# Designing a minibinder against a DUF1993 protein

The target is a DUF1993 domain-containing protein from Gammaproteobacteria, and the sequence shown may be just one domain of it. Its binding site combines helices, strands and loops. The binder is an 80-residue helical miniprotein.

Target sequence: MSLSFYEVSVGSYLRTLRAVGNILNRAEHHAAESDLDLEALVRYRLRDDMLPFSFQVISVWHHSMGTIRAMKAGLFEPPPRMSGMTFEKCKALIAEAISELESVSKEEINALADNPMVFRMGEREMPFTTNAFLTSFSIPNFYFHSATTYDVLRIHGVPLGKMDFLGALKVGA

Starting binder: DDDDEEDRERNKALMAQAKRMIRDGDPAAVKLARLVIKKIKESDLGDADEAYDAFDFLIFLIDNEPELADEAEELILNNM

The predicted pose of the binder on its target:
Amino acid sequence: MSLSFYEVSVGSYLRTLRAVGNILNRAEHHAAESDLDLEALVRYRLRDDMLPFSFQVISVWHHSMGTIRAMKAGLFEPPPRMSGMTFEKCKALIAEAISELESVSKEEINALADNPMVFRMGEREMPFTTNAFLTSFSIPNFYFHSATTYDVLRIHGVPLGKMDFLGALKVGA
Amino acid sequence: DDDDEEDRERNKALMAQAKRMIRDGDPAAVKLARLVIKKIKESDLGDADEAYDAFDFLIFLIDNEPELADEAEELILNNM
Repeated sequence: MSLSFYEVSVGSYLRTLRAVGNILNRAEHHAAESDLDLEALVRYRLRDDMLPFSFQVISVWHHSMGTIRAMKAGLFEPPPRMSGMTFEKCKALIAEAISELESVSKEEINALADNPMVFRMGEREMPFTTNAFLTSFSIPNFYFHSATTYDVLRIHGVPLGKMDFLGALKVGA
Repeated sequence: DDDDEEDRERNKALMAQAKRMIRDGDPAAVKLARLVIKKIKESDLGDADEAYDAFDFLIFLIDNEPELADEAEELILNNM
């Protein structure tokens, strides 16, 4: 039996989205007991030419829930503008992504795997099948930005370990 | 603080100027647009709004400045 398209997409996103939501909550709890300034963290960059923590979280949201919406619409675009990002808004984006992905139908998602879709930047369009977009662009970006989010929190002293990122392992499955 | 806001406003002004020069066919437009691209690559973008200002400019280049369109696309892909 092969993995279903739902399991590879929504299943994968939900596992890591829940982990990201949890580590954001732990960062907030840690800040209440330390000198960690959450709003300075929101603007923090790992390097001068990298986008800030808030954009890493926006990207986690966009490459998961945004991808699922895009599969249904046949169209993916760069993330929409979000102004005035705060740590609380970062948490809300992840919670929204979890809630929406928990509500989608397995049957609906499985039916999308071979559909055409387009990644559009202005007038430029890059055509994909849905499964090719997922595996070559969306999933790699999702994990990239999720890991960056985790690492920024670690650098700032949030007490996290790798198991907090991986979540519950499917031992024996 | 004040320096970050001044830098953001200056960068927005340069983006707007480059867009106007491109629309007008100004022969110096590409040179200014390359300077803006350089500032985007080196920029201390303080929040997500500044990232979106940059993405808007890069998308404008994709649509309006063939000489710079590939570079603009690559920058969006490298950051999103």

On the target, Leu51, Phe55, Pro79 and Met82 offer nonpolar surface, as do Phe119, Met121 and Phe137, with Arg45, Arg81, Glu123 and Arg124 supplying charges. All structures and binding effects here are computed, not measured. Each mutant is compared with the reference, the best design so far, which is initially the starting binder. Edits always refer to binder residues.

## Mutant 1

Q: What do Asp63Ser and Asn79Ile do?

A: The pair is disfavored by the calculation. In helix 3, Ser63 keeps the hydrogen bond to the backbone of target Glu123 and removes a like-charge clash with that residue, but loses touch with Gly122. In helix 4, Ile79 adds target Phe55 to an existing Leu51 contact. Losses elsewhere may outweigh these gains, including binder Asp49's salt bridge to target Arg81 and binder Met80's backbone hydrogen bond to target Ser59.

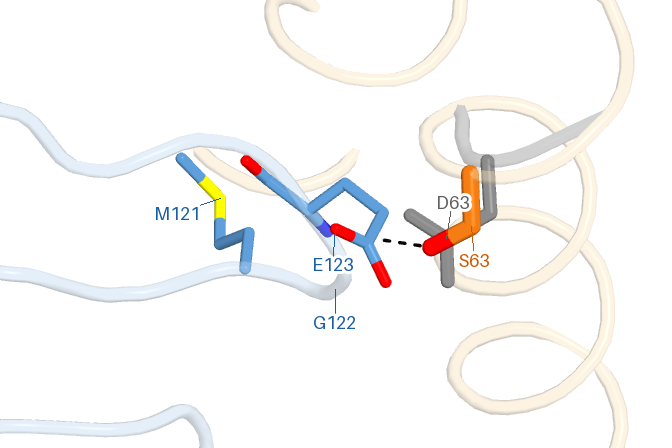
Asp63Ser is shown near target Met121, Gly122 and Glu123, with the old side chain gray, the new one orange and target residues blue. Only one of the repeated predictions is pictured each time, with dashes for its possible hydrogen bonds; only those that persist from model to model count as bonds in the text.

## Mutant 2

Q: How does the binder fare with Phe55Trp, Asp63His and Asp70Ala?

A: Predicted affinity is much lower, and no reliable complex emerges. In the reference, binder Phe55 rests against target Phe55 and Pro79, Asp63 sits by target Glu123, and Asp70 pairs with target Arg124. Alanine cannot form that salt bridge and the larger rings may crowd their sites, but no single edit can be blamed.

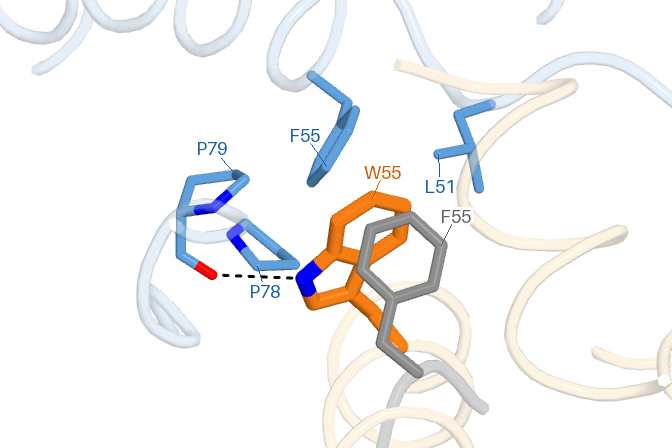
Binder Phe55Trp is shown with target Leu51, Phe55, Pro78 and Pro79.

## Mutant 3

Q: What follows from Leu77Trp with Asn79Ser?

A: This mutant ranks far lower. Trp77 keeps leucine's contacts with target Phe119, Met121 and Phe137 and also reaches Met126 and Phe128. Ser79 leaves target Leu51 and only grazes target Phe55. The binder again loses Asp49's salt bridge and Met80's bond to target Ser59, so a ring that covers more surface may also disturb the overall fit.

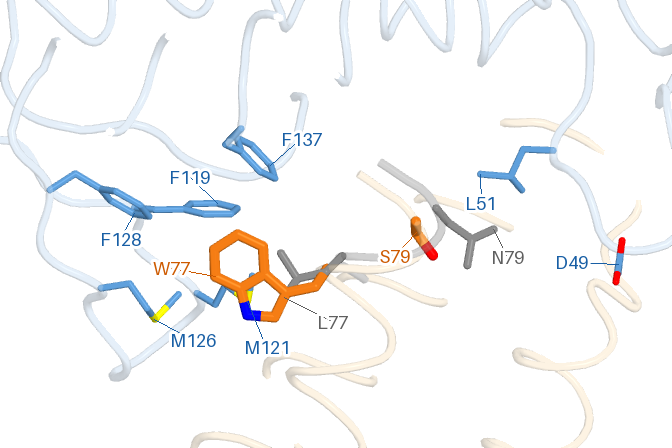
Leu77Trp and Asn79Ser appear with target Asp49, Leu51, Phe119, Met121, Met126, Phe128 and Phe137.

## Mutant 4

Q: What is the effect of Ala48Pro and Tyr52Ser in helix 3?

A: Together they are predicted to be neutral, and the reference stays. Tyr52 lies against target Phe55 and the stretch from Pro79 to Met82, hydrogen bonding to the Pro80 backbone. Of these, serine retains only the Arg81 contact. However, Pro48 settles against target Ser54, Ile58 and Met85, which alanine hardly reached, and binder Asp56 gains a salt bridge to Arg81. These gains may offset the missing ring.

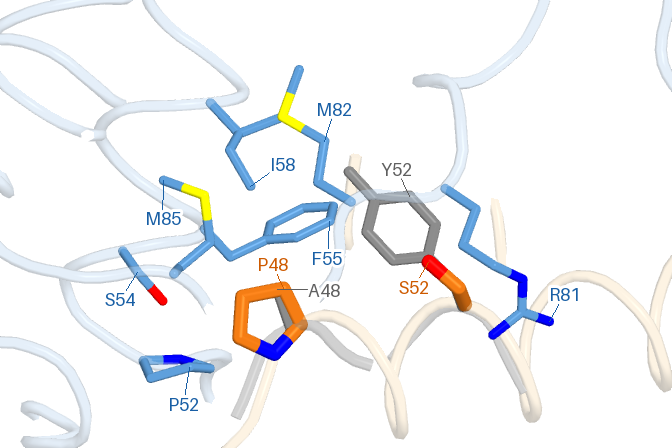
Tyr52Ser and Ala48Pro are drawn among target Pro52, Ser54, Phe55, Ile58, Arg81, Met82 and Met85.

## Mutant 5

Q: How do Gly46Glu, Tyr52Asp and Asp70Leu affect the design?

A: The combination is predicted to be severely damaging, leaving the binder's placement uncertain. Gly46, in a loop, only skims the target. Asp52 would put a charge where a ring met largely nonpolar surface, and Leu70 gives up the salt bridge to target Arg124. Either is a plausible cause.

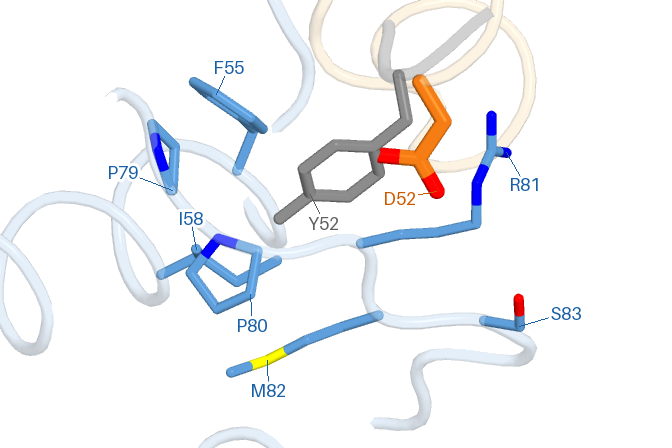
Tyr52Asp, overlaid on the reference pose, is shown with target Phe55, Ile58 and Pro79 through Ser83.

## Mutant 6

Q: What happens with Ala48Glu and Ile76Lys?

A: The calculation strongly disfavors them and finds no dependable binding mode. Ala48 faces target Phe55, Ile58, Met82 and Met85, while Ile76 in helix 4 contacts target Met121. Both edits bring charge to greasy surroundings, where shedding water is probably costly.

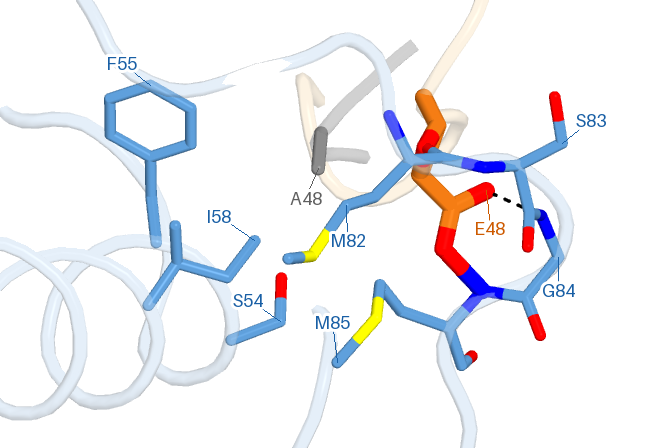
Ala48Glu is shown with target Ser54, Phe55, Ile58 and Met82 through Met85.

## Mutant 7

Q: Where do Leu45Phe and Leu77Gln leave the design?

A: It ranks much lower, with no trustworthy model of the complex. In the reference, loop residue Leu45 touches target Leu51 and makes a backbone hydrogen bond to target Arg45. Phenylalanine may be too bulky there, while a polar glutamine seems a poor match for target Phe119, Met121 and Phe137 around binder position 77.

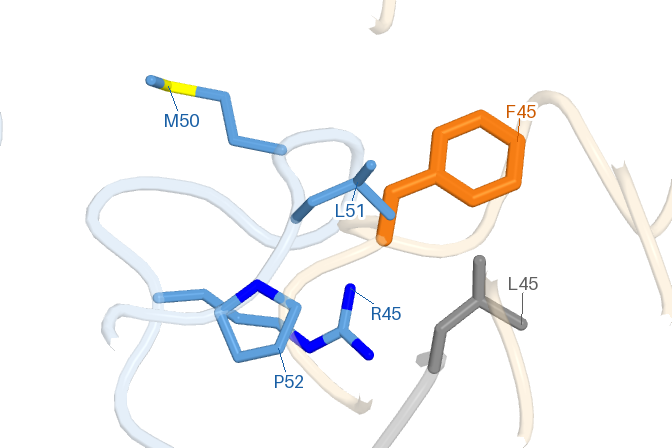
Leu45Phe, superimposed on the reference pose, appears beside target Arg45, Met50, Leu51 and Pro52.

## Mutant 8

Q: What comes of Tyr52Val, Asp63Arg and Met80Gln?

A: These edits are predicted to be highly deleterious, and the binder's position is unresolved. Met80, the binder's last residue, nestles among target Phe76, Pro78, Pro79, Phe119 and Phe137, so glutamine may be too polar to replace it. Val52 also removes a ring. Arg63 could in principle complement target Glu123, but its own effect cannot be separated out.

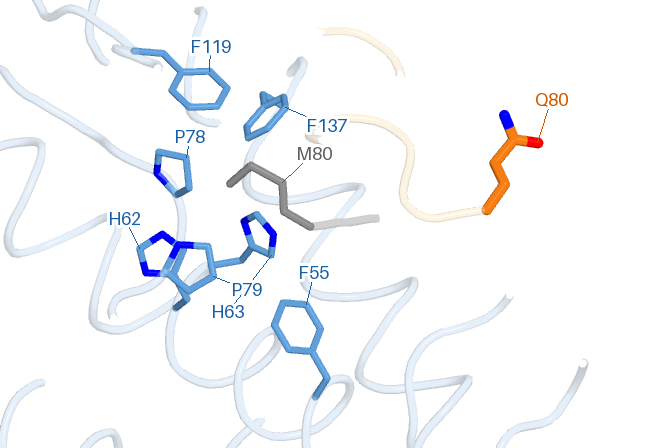
Met80Gln, placed on the reference pose, is shown with target Phe55, His62, His63, Pro78, Pro79, Phe119 and Phe137.

## Mutant 9

Q: How does the calculation treat Asp47Gly, Asp49Glu and Leu77Tyr?

A: Predicted affinity is lower. Loop position 47 stays marginal to the interface, and Tyr77 meets the same target residues as leucine. At the start of helix 3, the longer Glu49 gains a hydrogen bond to the backbone of target Gly84, but gives up aspartate's salt bridge and backbone bond to Arg81 and its hydrogen bond to Ser83. That exchange may be a net loss.

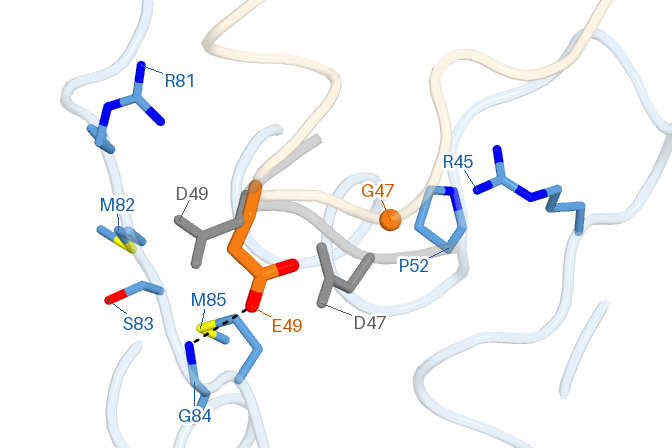
Asp49Glu and Asp47Gly are drawn with target Arg45, Pro52 and Arg81 through Met85.

## Mutant 10

Q: What do Ala48Val, Asp63Asn and Asn79Tyr change?

A: This mutant is favored by the calculation and becomes the reference, carrying all three edits forward. Val48 makes firm contact with target Phe55 and Met85, which alanine only brushed. Asn63 preserves the Gly122 contact and the bond to the Glu123 backbone without facing Glu123 with another negative charge. Tyr79 stays against target Leu51.

Better nonpolar filling and less repulsion are plausible reasons, though no edit is tested alone, and Ser63 also removed that charge in a lower-ranking mutant. Elsewhere, the backbone bond to target Arg81 passes from binder Asp49 to Tyr52, while binder Leu45 loses its bond to target Arg45 and Ala51 its contact with target Phe55.

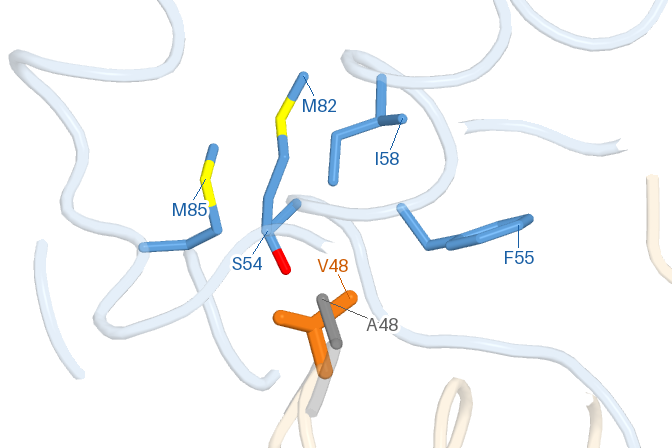
Ala48Val is shown with target Ser54, Phe55, Ile58, Met82 and Met85.

## Mutant 11

Q: What is the result of Ala51Val and Tyr52Phe?

A: The pair is predicted to be advantageous, and both edits join the reference. Ala51 touched only target Leu51, whereas valine also reaches Pro52 and Phe55. Phe52 has no hydroxyl to bond with the target Pro80 backbone, but regains Phe55 and Pro79 while keeping its other contacts. Although binder Val48 slips off target Phe55, the wider nonpolar contact appears to be worth more than the lost hydrogen bond.

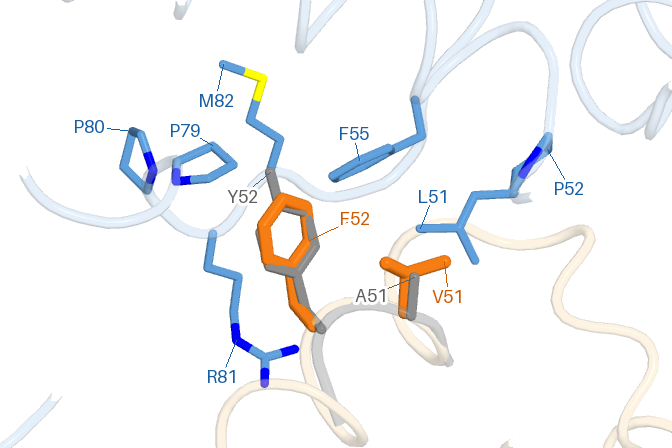
Tyr52Phe and Ala51Val appear with target Leu51, Pro52, Phe55 and Pro79 through Met82.

## Mutant 12

Q: What do Gly46Arg and Glu73Val bring?

A: Predicted affinity is about the same, so neither is kept. Arg46 leans against target Arg43 but sits near the like charge of Arg45. In helix 4, Val73 keeps the target Met121 contact and replaces a salt bridge to Arg124 with simple packing. That bridge seems dispensable, perhaps because binder Asp70 also pairs with Arg124.

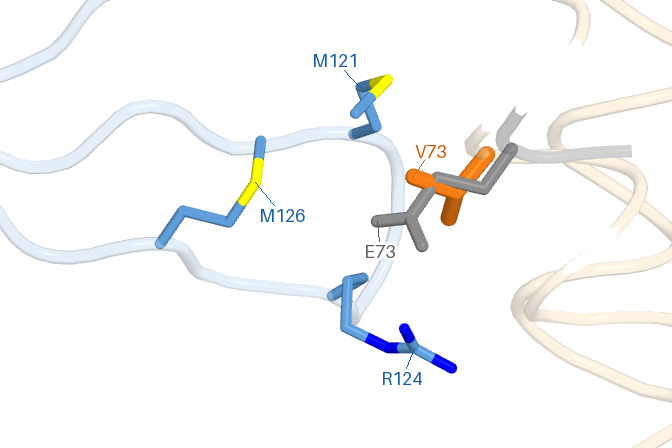
Glu73Val is drawn beside target Met121, Arg124 and Met126.

## Mutant 13

Q: And if Gly46Arg is paired with Leu45Ala?

A: The edits are predicted to be tolerated, with no clear gain to carry forward. Ala45 trades the target Leu51 contact for a backbone hydrogen bond to target Arg45, and Arg46 again meets target Arg43. Binder Ser43 also bonds to Arg45 through the backbone, while binder Asp44 loses its salt bridge to it. The loop seems to have comparable ways of engaging this arginine.

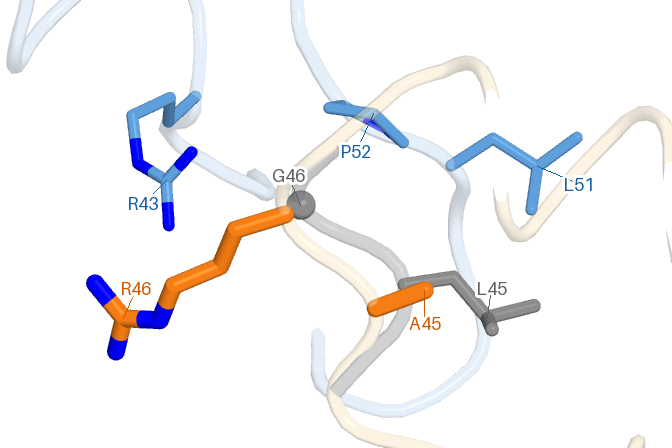
Leu45Ala and Gly46Arg are shown with target Arg43, Leu51 and Pro52.

## Mutant 14

Q: How do Lys12Leu, Ser43Gly and Glu73Val compare with the reference?

A: The mutant ranks about level with it and is not adopted. Position 12, in helix 1, makes no lasting target contact with either side chain, and loop position 43 only skirts target Arg45 before and after. Val73 again swaps its salt bridge for packing against target Arg124, further suggesting that this charge is optional.

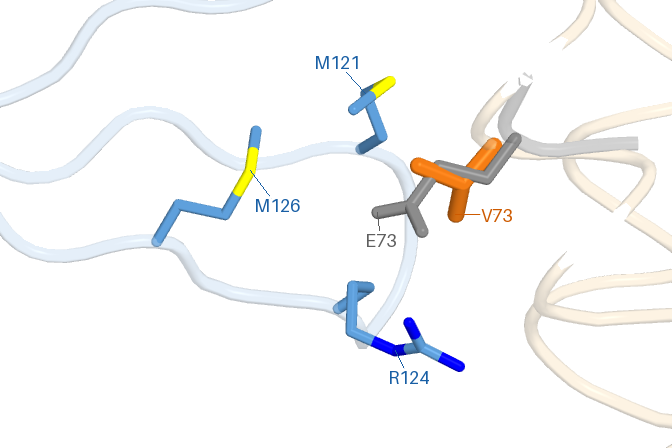
Glu73Val appears with target Met121, Arg124 and Met126.

## Mutant 15

Q: What about Asp7Phe, Ser43Gly and Leu45Ala?

A: They are predicted to be neutral, leaving the reference unchanged. Position 7 in helix 1 has no stable target contact, and Gly43 remains peripheral. Ala45 again exchanges target Leu51 for a backbone bond to target Arg45. Binder Asp44 loses its salt bridge and Val48 regains target Phe55, changes that may roughly cancel.

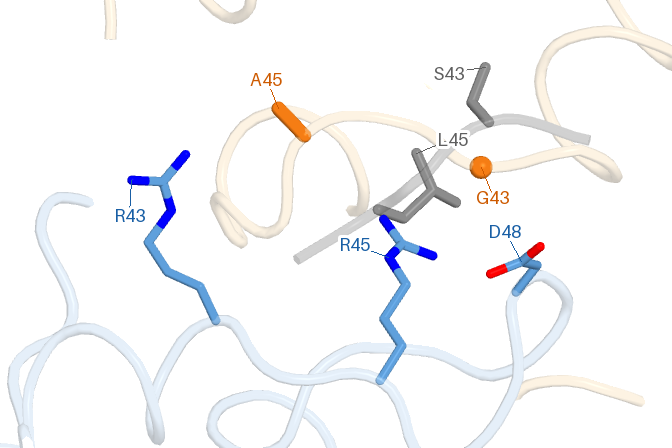
Leu45Ala and Ser43Gly are shown with target Arg43, Arg45 and Asp48, the old binder overlaid on the new pose.

## The resulting design and its target

The best design is mutant 11, which carries Ala48Val, Ala51Val, Tyr52Phe, Asp63Asn and Asn79Tyr. Its predicted affinity is far higher than the starting binder's, and its interface is modelled with confidence.

Final binder: DDDDEEDRERNKALMAQAKRMIRDGDPAAVKLARLVIKKIKESDLGDVDEVFDAFDFLIFLINNEPELADEAEELILNYM

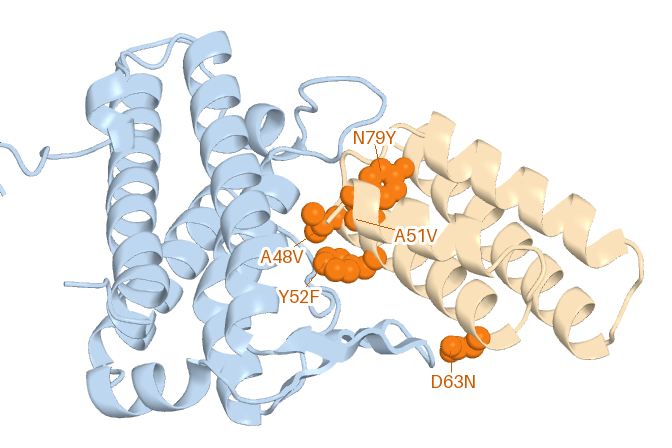
The whole final complex is shown with the target pale blue, the binder pale orange and side chains that differ from the start as orange spheres.

Because edits came in groups, the lessons for single positions are inferences. The predictions favor nonpolar side chains on binder helix 3: valine at 48 and 51, and phenylalanine at 52 and 55, covering target Leu51, Phe55, Pro79, Met82 and Met85. At the binder's end, they favor keeping Ile76, Leu77 and Met80 against the patch formed by target Phe119, Met121 and Phe137, with Tyr79 on target Leu51.

Around these contacts, the favored design places neutral Asn63 by target Glu123, Asp53 and Asp56 by target Arg81, and Asp70 by target Arg124. Binder Glu73 and loop positions 43, 45 and 46 accept some substitutions without predicted gain. The predictions argue against charges at binder positions 48, 52 and 76, glutamine at 77 or 80, larger rings at 45, 55 or 77, and removing Asp70, since each appears only in lower-ranking mutants.